Changing a nanobody against a HIT domain protein

The target was a HIT domain-containing protein from unclassified Candidatus Latescibacteria: MKRIYAPWRYEYLISAKKEDECLFCELAKGGDVRSKWILHRGKLWYVVLNIYPYTSGHIMVVCNRHIESFSELTPEENTEFMGLMSRSEKAIKKAYRPHGINVGANLGRSAGAGIVGHLHIHLVPRWHGDTNYMTAIGETRVVSEDLEESYEKLKSSF

The starting nanobody, numbered sequentially like the target, was: QVQLQESGGGLVQAGGSLRLSCAASGRFLSLYSMGWFRQAPGKEREFVAAIGPIDGTTKYVDSVKGRFTISRDNSKNTVYLEMNSLKPEDTAVYYCGALLGNPAGLTREKGYDYWGQGTQVTVSS

A model of the two together, with the target as the first chain:
Amino acid sequence: MKRIYAPWRYEYLISAKKEDECLFCELAKGGDVRSKWILHRGKLWYVVLNIYPYTSGHIMVVCNRHIESFSELTPEENTEFMGLMSRSEKAIKKAYRPHGINVGANLGRSAGAGIVGHLHIHLVPRWHGDTNYMTAIGETRVVSEDLEESYEKLKSSF
Amino acid sequence: QVQLQESGGGLVQAGGSLRLSCAASGRFLSLYSMGWFRQAPGKEREFVAAIGPIDGTTKYVDSVKGRFTISRDNSKNTVYLEMNSLKPEDTAVYYCGALLGNPAGLTREKGYDYWGQGTQVTVSS
Repeated sequence: MKRIYAPWRYEYLISAKKEDECLFCELAKGGDVRSKWILHRGKLWYVVLNIYPYTSGHIMVVCNRHIESFSELTPEENTEFMGLMSRSEKAIKKAYRPHGINVGANLGRSAGAGIVGHLHIHLVPRWHGDTNYMTAIGETRVVSEDLEESYEKLKSSF
Repeated sequence: QVQLQESGGGLVQAGGSLRLSCAASGRFLSLYSMGWFRQAPGKEREFVAAIGPIDGTTKYVDSVKGRFTISRDNSKNTVYLEMNSLKPEDTAVYYCGALLGNPAGLTREKGYDYWGQGTQVTVSS
């Protein structure tokens, strides 16, 4: 059995409440090494690999602005978001042919992932016989797929 | 940007011990996996040991298991390699690397994003 990490612990660390401590804000600016895992940069959002994926092809759609909730989004951000969600779904289906995709976000502390300071939405590919969505989000789990392999599959499908 | 500086290398007799340190500076250091690689004259840089950011999960190349121990102190942003029972074959320049990625890429040089300048370890017979 592969070692399971706690993706929500990592998520909490990278989406810190303080903007200058938030990795998602740094990635939104572009130009650092983490940007090599970026699958797409939109005008108001970006799409990036989850580097501690629950399953192969686990990605995130991340708001460029340091905001915590959907209620803070502008109409333009809403429009681009839905487009990127559709494009991301297609890319995952082409690259991995999963049986399904779990889509969700952890908002606030009571959502089970600690304090989430920067809005991002997970897309988690699923196959029959794997762990259910709530268990996957609430427990430690990391798939050992090489990030370079994931990047190549998904980048070519965007 | 992450900057890495190795120290603690030197000359030691076979059977001896050394402790290497890798001091890190930069942003988001607690999110990085840290690794030690080494390069002997005329050879490619090879993986030695790595330690993950969250659980402290470690990985070692087989030839050093039981002799080398990697650890990290996040309060000092420093990674250590305790090297015991040193052999002449351990002679190399030791490099510290940092990887903002999952443990699956820990053993591959090209996956690492930042490198130190290296510290020489020489083990005499």

The site combined nonpolar and aromatic target residues (Y10, L13, L23, V33, I51, Y52) with charged ones (E26, R34, K36, D146), and all three binder CDR loops reached it. Every structure and binding effect here was computed, not measured. Each design was built on, and compared with, the best so far, called the incumbent.

The first design, D to P at position 113 in CDR3, had predicted binding inferior to the incumbent's. The aspartate had rested against target V33 and formed a salt bridge with K36. With proline, no reliable binding arrangement emerged, perhaps because it removed the charge and constrained the backbone.

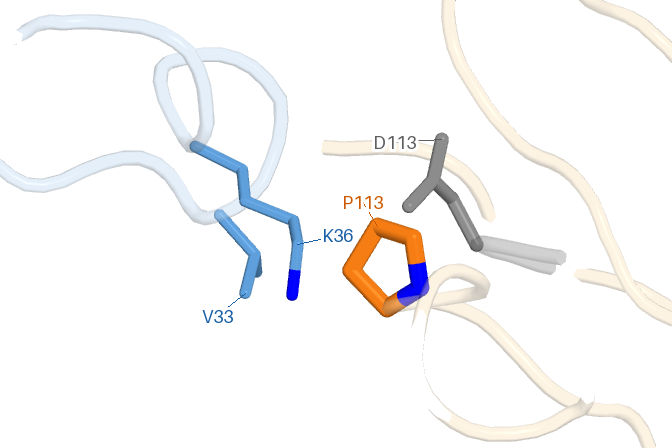
D to P at position 113 near target V33 and K36, with the old side chain gray, the new orange and target residues blue. These views use one predicted model apiece and draw its polar contacts as dashes; the text follows the consensus of the predictions, so the two can differ.

With P to F at position 103 in CDR3, predicted binding came out about equal to the incumbent's. Both residues lay against target Y52, so the larger ring found no new partner.

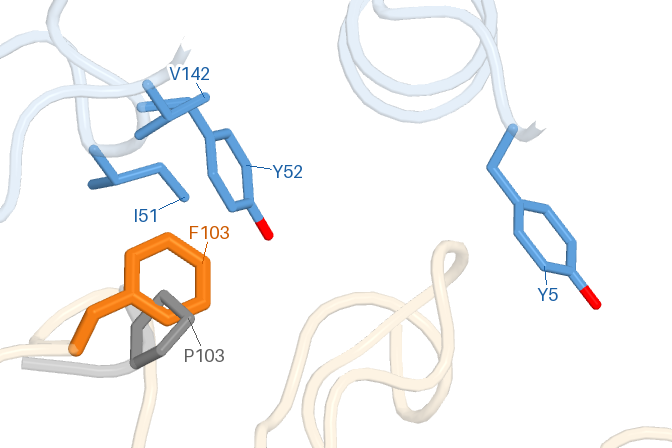
P to F at position 103, with target Y5, I51, Y52 and V142.

Changing I to L at position 54 in CDR2 did not appreciably alter the modelled association. Leucine kept the contact with target Y10 and added L13, but the two similar hydrophobic side chains apparently served equally well.

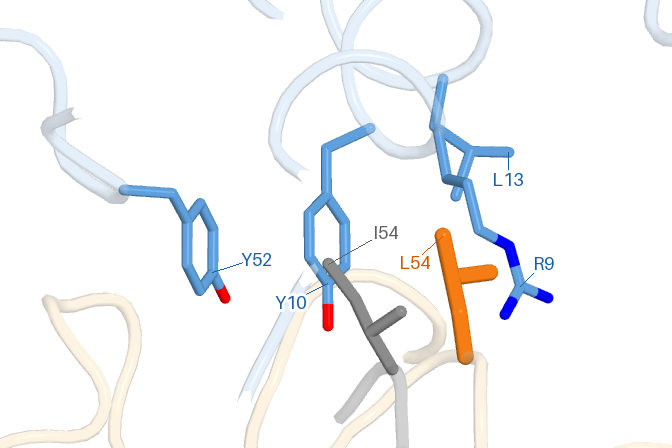
I to L at position 54, with target R9, Y10, L13 and Y52.

With S to Y at position 30 in CDR1, predicted binding went up. Serine had made no lasting contact, whereas tyrosine packed against target L13 and hydrogen-bonded to the E21 backbone. The binder also shifted, bringing its I54 against target R9 and its A104 against D146, so the gain may have been partly indirect. This design became the incumbent.

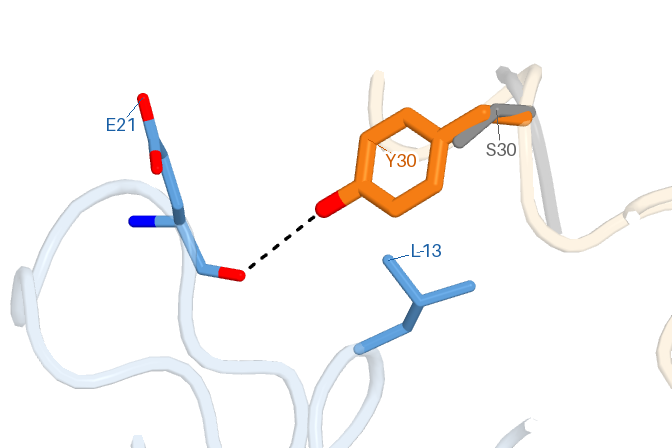
S to Y at position 30, with target L13 and E21.

In the model, L to I at position 31 in CDR1 appeared to leave the binder worse at binding. Leucine had touched target L13, I14 and L23; isoleucine retained only L23 of these, and binder Y30 lost its hydrogen bond. Branching nearer the backbone probably fitted this hydrophobic patch less well.

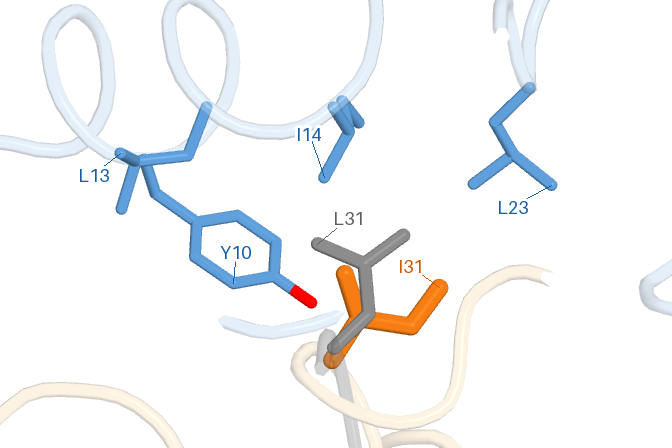
L to I at position 31, with target Y10, L13, I14 and L23.

For predicted binding, L to K at position 31 was severely detrimental. The complex could no longer be modelled with confidence. Placing a charge where leucine had nestled among nonpolar target side chains was a likely cause.

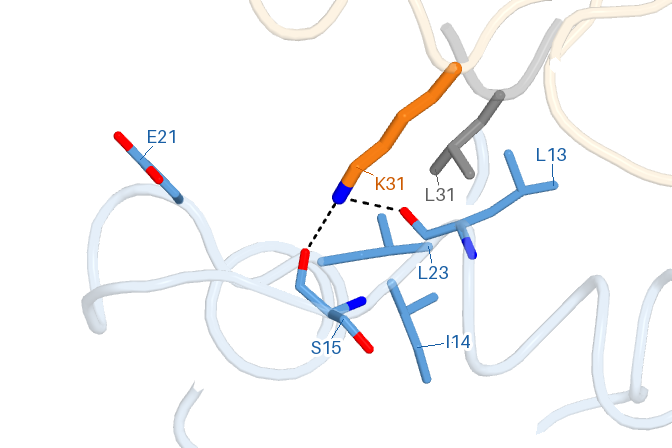
L to K at position 31, with target L13, I14, S15, E21 and L23.

Set against the incumbent, Y to F at position 30 was indistinguishable in predicted binding. Phenylalanine still covered target L13 but lacked the hydrogen bond to E21, suggesting that the ring mattered more than the hydroxyl.

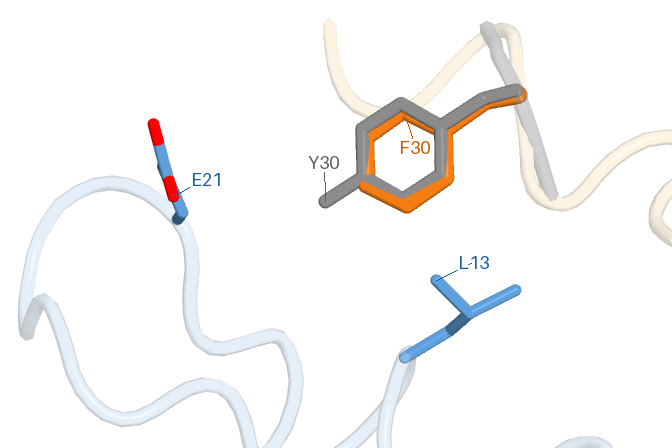
Y to F at position 30, with target L13 and E21.

With F to L at position 28 in CDR1 and N to Q at position 102 in CDR3, predicted binding came out far weaker. Phenylalanine had spread across target E21, C22, L23 and E26, while asparagine had hydrogen-bonded to D146 and the backbones of I51 and L147. The new design had no dependable placement. A smaller hydrophobe or a longer amide could each have spoiled the fit, and their effects could not be separated.

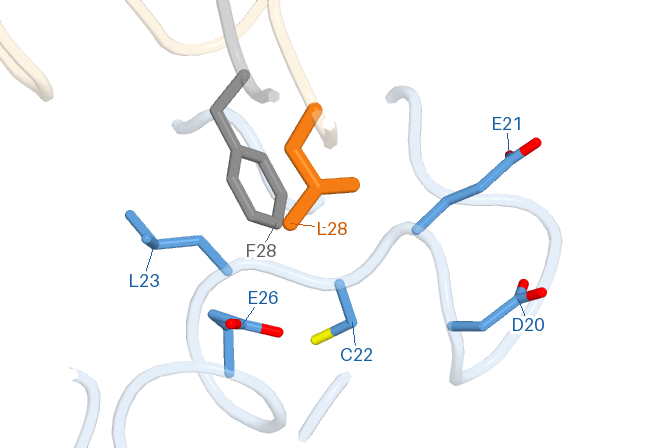
F to L at position 28, with target D20, E21, C22, L23 and E26.

Changing L to Y at position 100 in CDR3 strengthened the modelled association. In the incumbent, leucine had packed only against target I51. Tyrosine also reached R34 and W37, with a backbone hydrogen bond to the latter, and binder R27 and F28 gained contacts with target R34. A broad ring plausibly suited the flat arginine and tryptophan groups, outweighing lost contacts at binder Y30, I54 and N102. This became the incumbent, carrying Y30 and Y100.

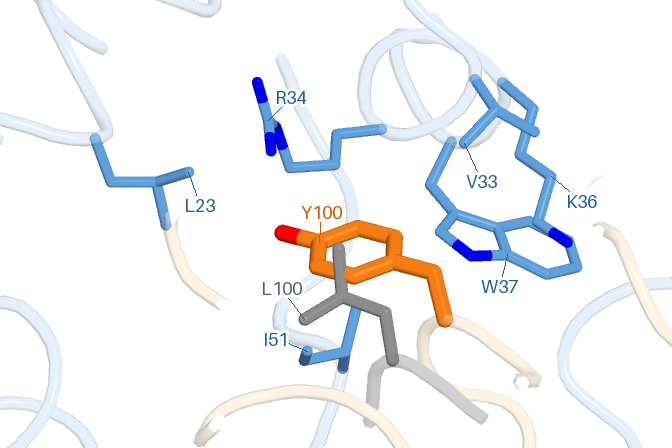
L to Y at position 100, with target L23, V33, R34, K36, W37 and I51.

With D to E at position 55 and T to Y at position 57, both in CDR2, predicted binding stayed about level. The old residues had only grazed target R9 and R3, respectively, and neither longer replacement found a stable partner.

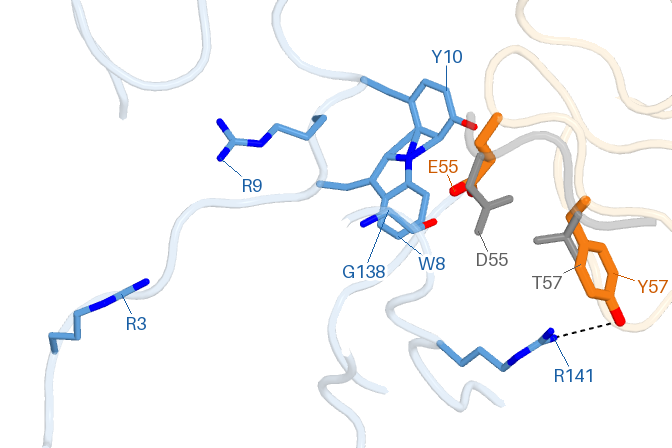
D to E at position 55 and T to Y at position 57, with target R3, W8, R9, Y10, G138 and R141.

In the model, Y to L at position 100 with N to Q at position 102 left the binder much worse at binding. The binder moved, and leucine kept target R34 and I51 but lost W37. Glutamine made other contacts, including one to the target E145 backbone, but lacked asparagine's hydrogen bonds to D146 and L147. Undoing the tyrosine probably explained some of the drop; glutamine's share remained uncertain.

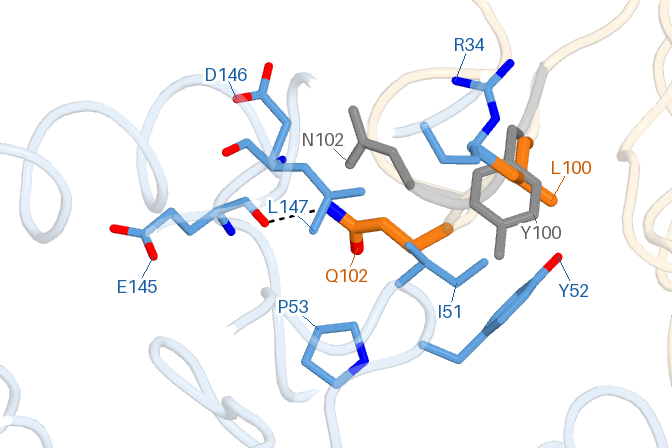
Y to L at position 100 and N to Q at position 102, with the old binder laid onto the new pose and target R34, I51, Y52, P53, E145, D146 and L147.

For predicted binding, Y to G at position 100 with D to G at position 113 was strongly detrimental, and no credible complex resulted. The pair removed both the ring against target R34, W37 and I51 and the charge opposite K36. The glycines may also have loosened CDR3.

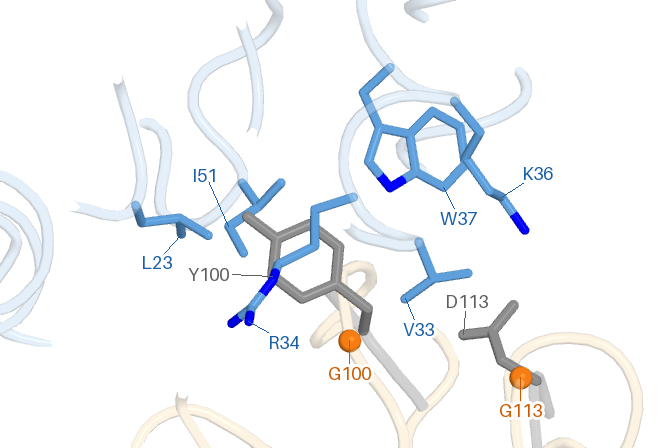
Y to G at position 100 and D to G at position 113, with target L23, V33, R34, K36, W37 and I51.

The design with R to S at position 27 in CDR1 roughly matched the incumbent's predicted binding. Serine gave up the salt bridge to target E26 and the hydrogen bond to D20, keeping only a backbone bond to R34. Those lost interactions apparently added little, as is common where water competes for polar groups.

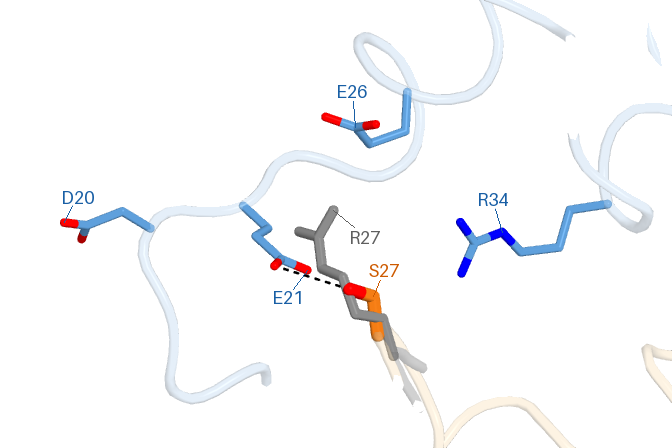
R to S at position 27, with target D20, E21, E26 and R34.

With P to L at position 53 in CDR2, predicted binding came out about the same. Either nonpolar side chain leaned on target Y52, suggesting that proline's rigidity was unnecessary here.

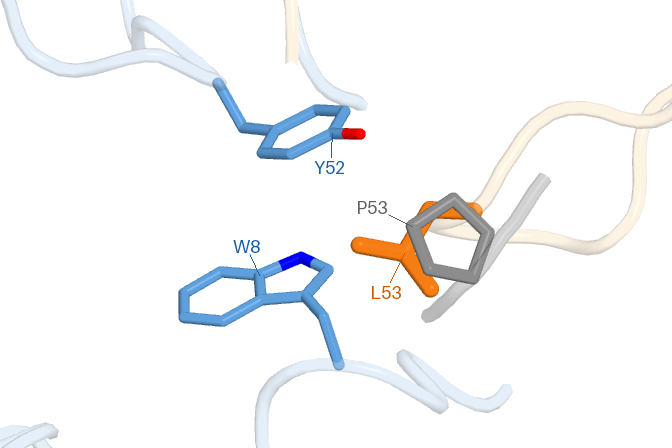
P to L at position 53, with target W8 and Y52.

Changing G to I at position 52 in CDR2 and G to A at position 105 in CDR3 greatly strengthened the modelled association. Neither glycine had held a contact. Isoleucine packed against target I4 and Y5, while alanine just brushed D146. Binder N102 regained its backbone bond to target I51, although binder Y100 lost its bond to W37. The new hydrophobic packing was a plausible explanation, but neither change was tested alone. Both entered the incumbent.

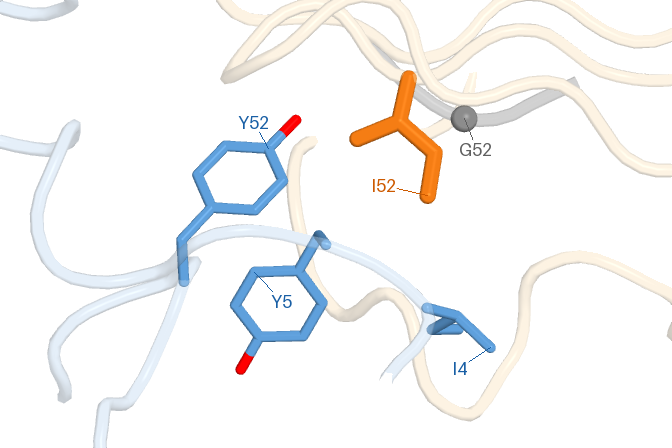
G to I at position 52, with target I4, Y5 and Y52.

With G to I at position 101 in CDR3, predicted binding fell sharply. Glycine had lightly touched target I51 and Y52; isoleucine packed against both and made a backbone hydrogen bond to W37. However, binder L31 and P53 lost their contacts with target Y52, and binder N102 lost its bond to I51. The added bulk seemingly displaced its neighbors.

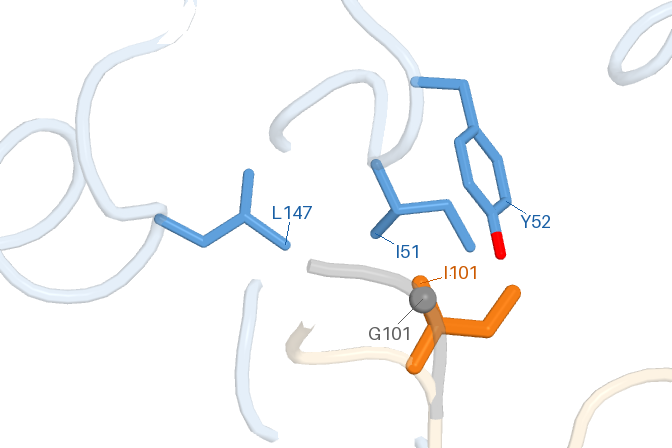
G to I at position 101, with target I51, Y52 and L147.

The best design overall carried Y30, I52, Y100 and A105, and was predicted to bind far better than the start, with a confidently modelled interface: QVQLQESGGGLVQAGGSLRLSCAASGRFLYLYSMGWFRQAPGKEREFVAAIIPIDGTTKYVDSVKGRFTISRDNSKNTVYLEMNSLKPEDTAVYYCGALYGNPAALTREKGYDYWGQGTQVTVSS

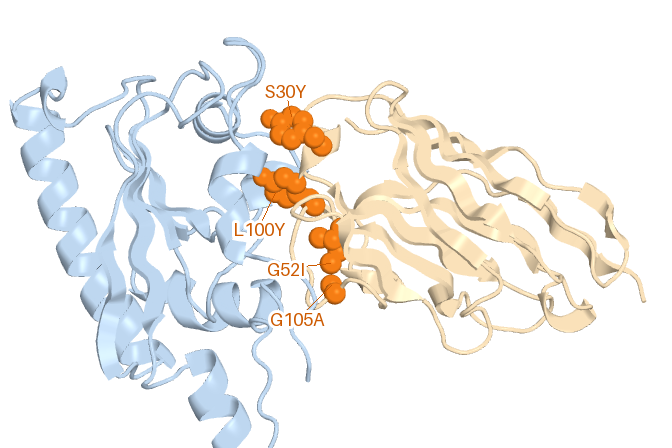
The final complex, with the target pale blue, the binder pale orange and side chains differing from the start as orange spheres.

Against this target, the predictions favored an aromatic ring at binder position 30 over target L13, leucine at 31 beside L13 and L23, and tyrosine at 100 against R34, W37 and I51. They also favored isoleucine at binder position 52, reaching target I4 and Y5, together with alanine at 105. Binder F28 over target L23, N102 bonding to I51, D146 and L147, and D113 opposite K36 looked worth keeping, although 28 and 102 were changed only in pairs. Binder positions 27, 53, 54, 55, 57 and 103 tolerated the replacements tried. The predictions argued against isoleucine or lysine at 31, proline at 113, and bulk in place of the glycine at 101.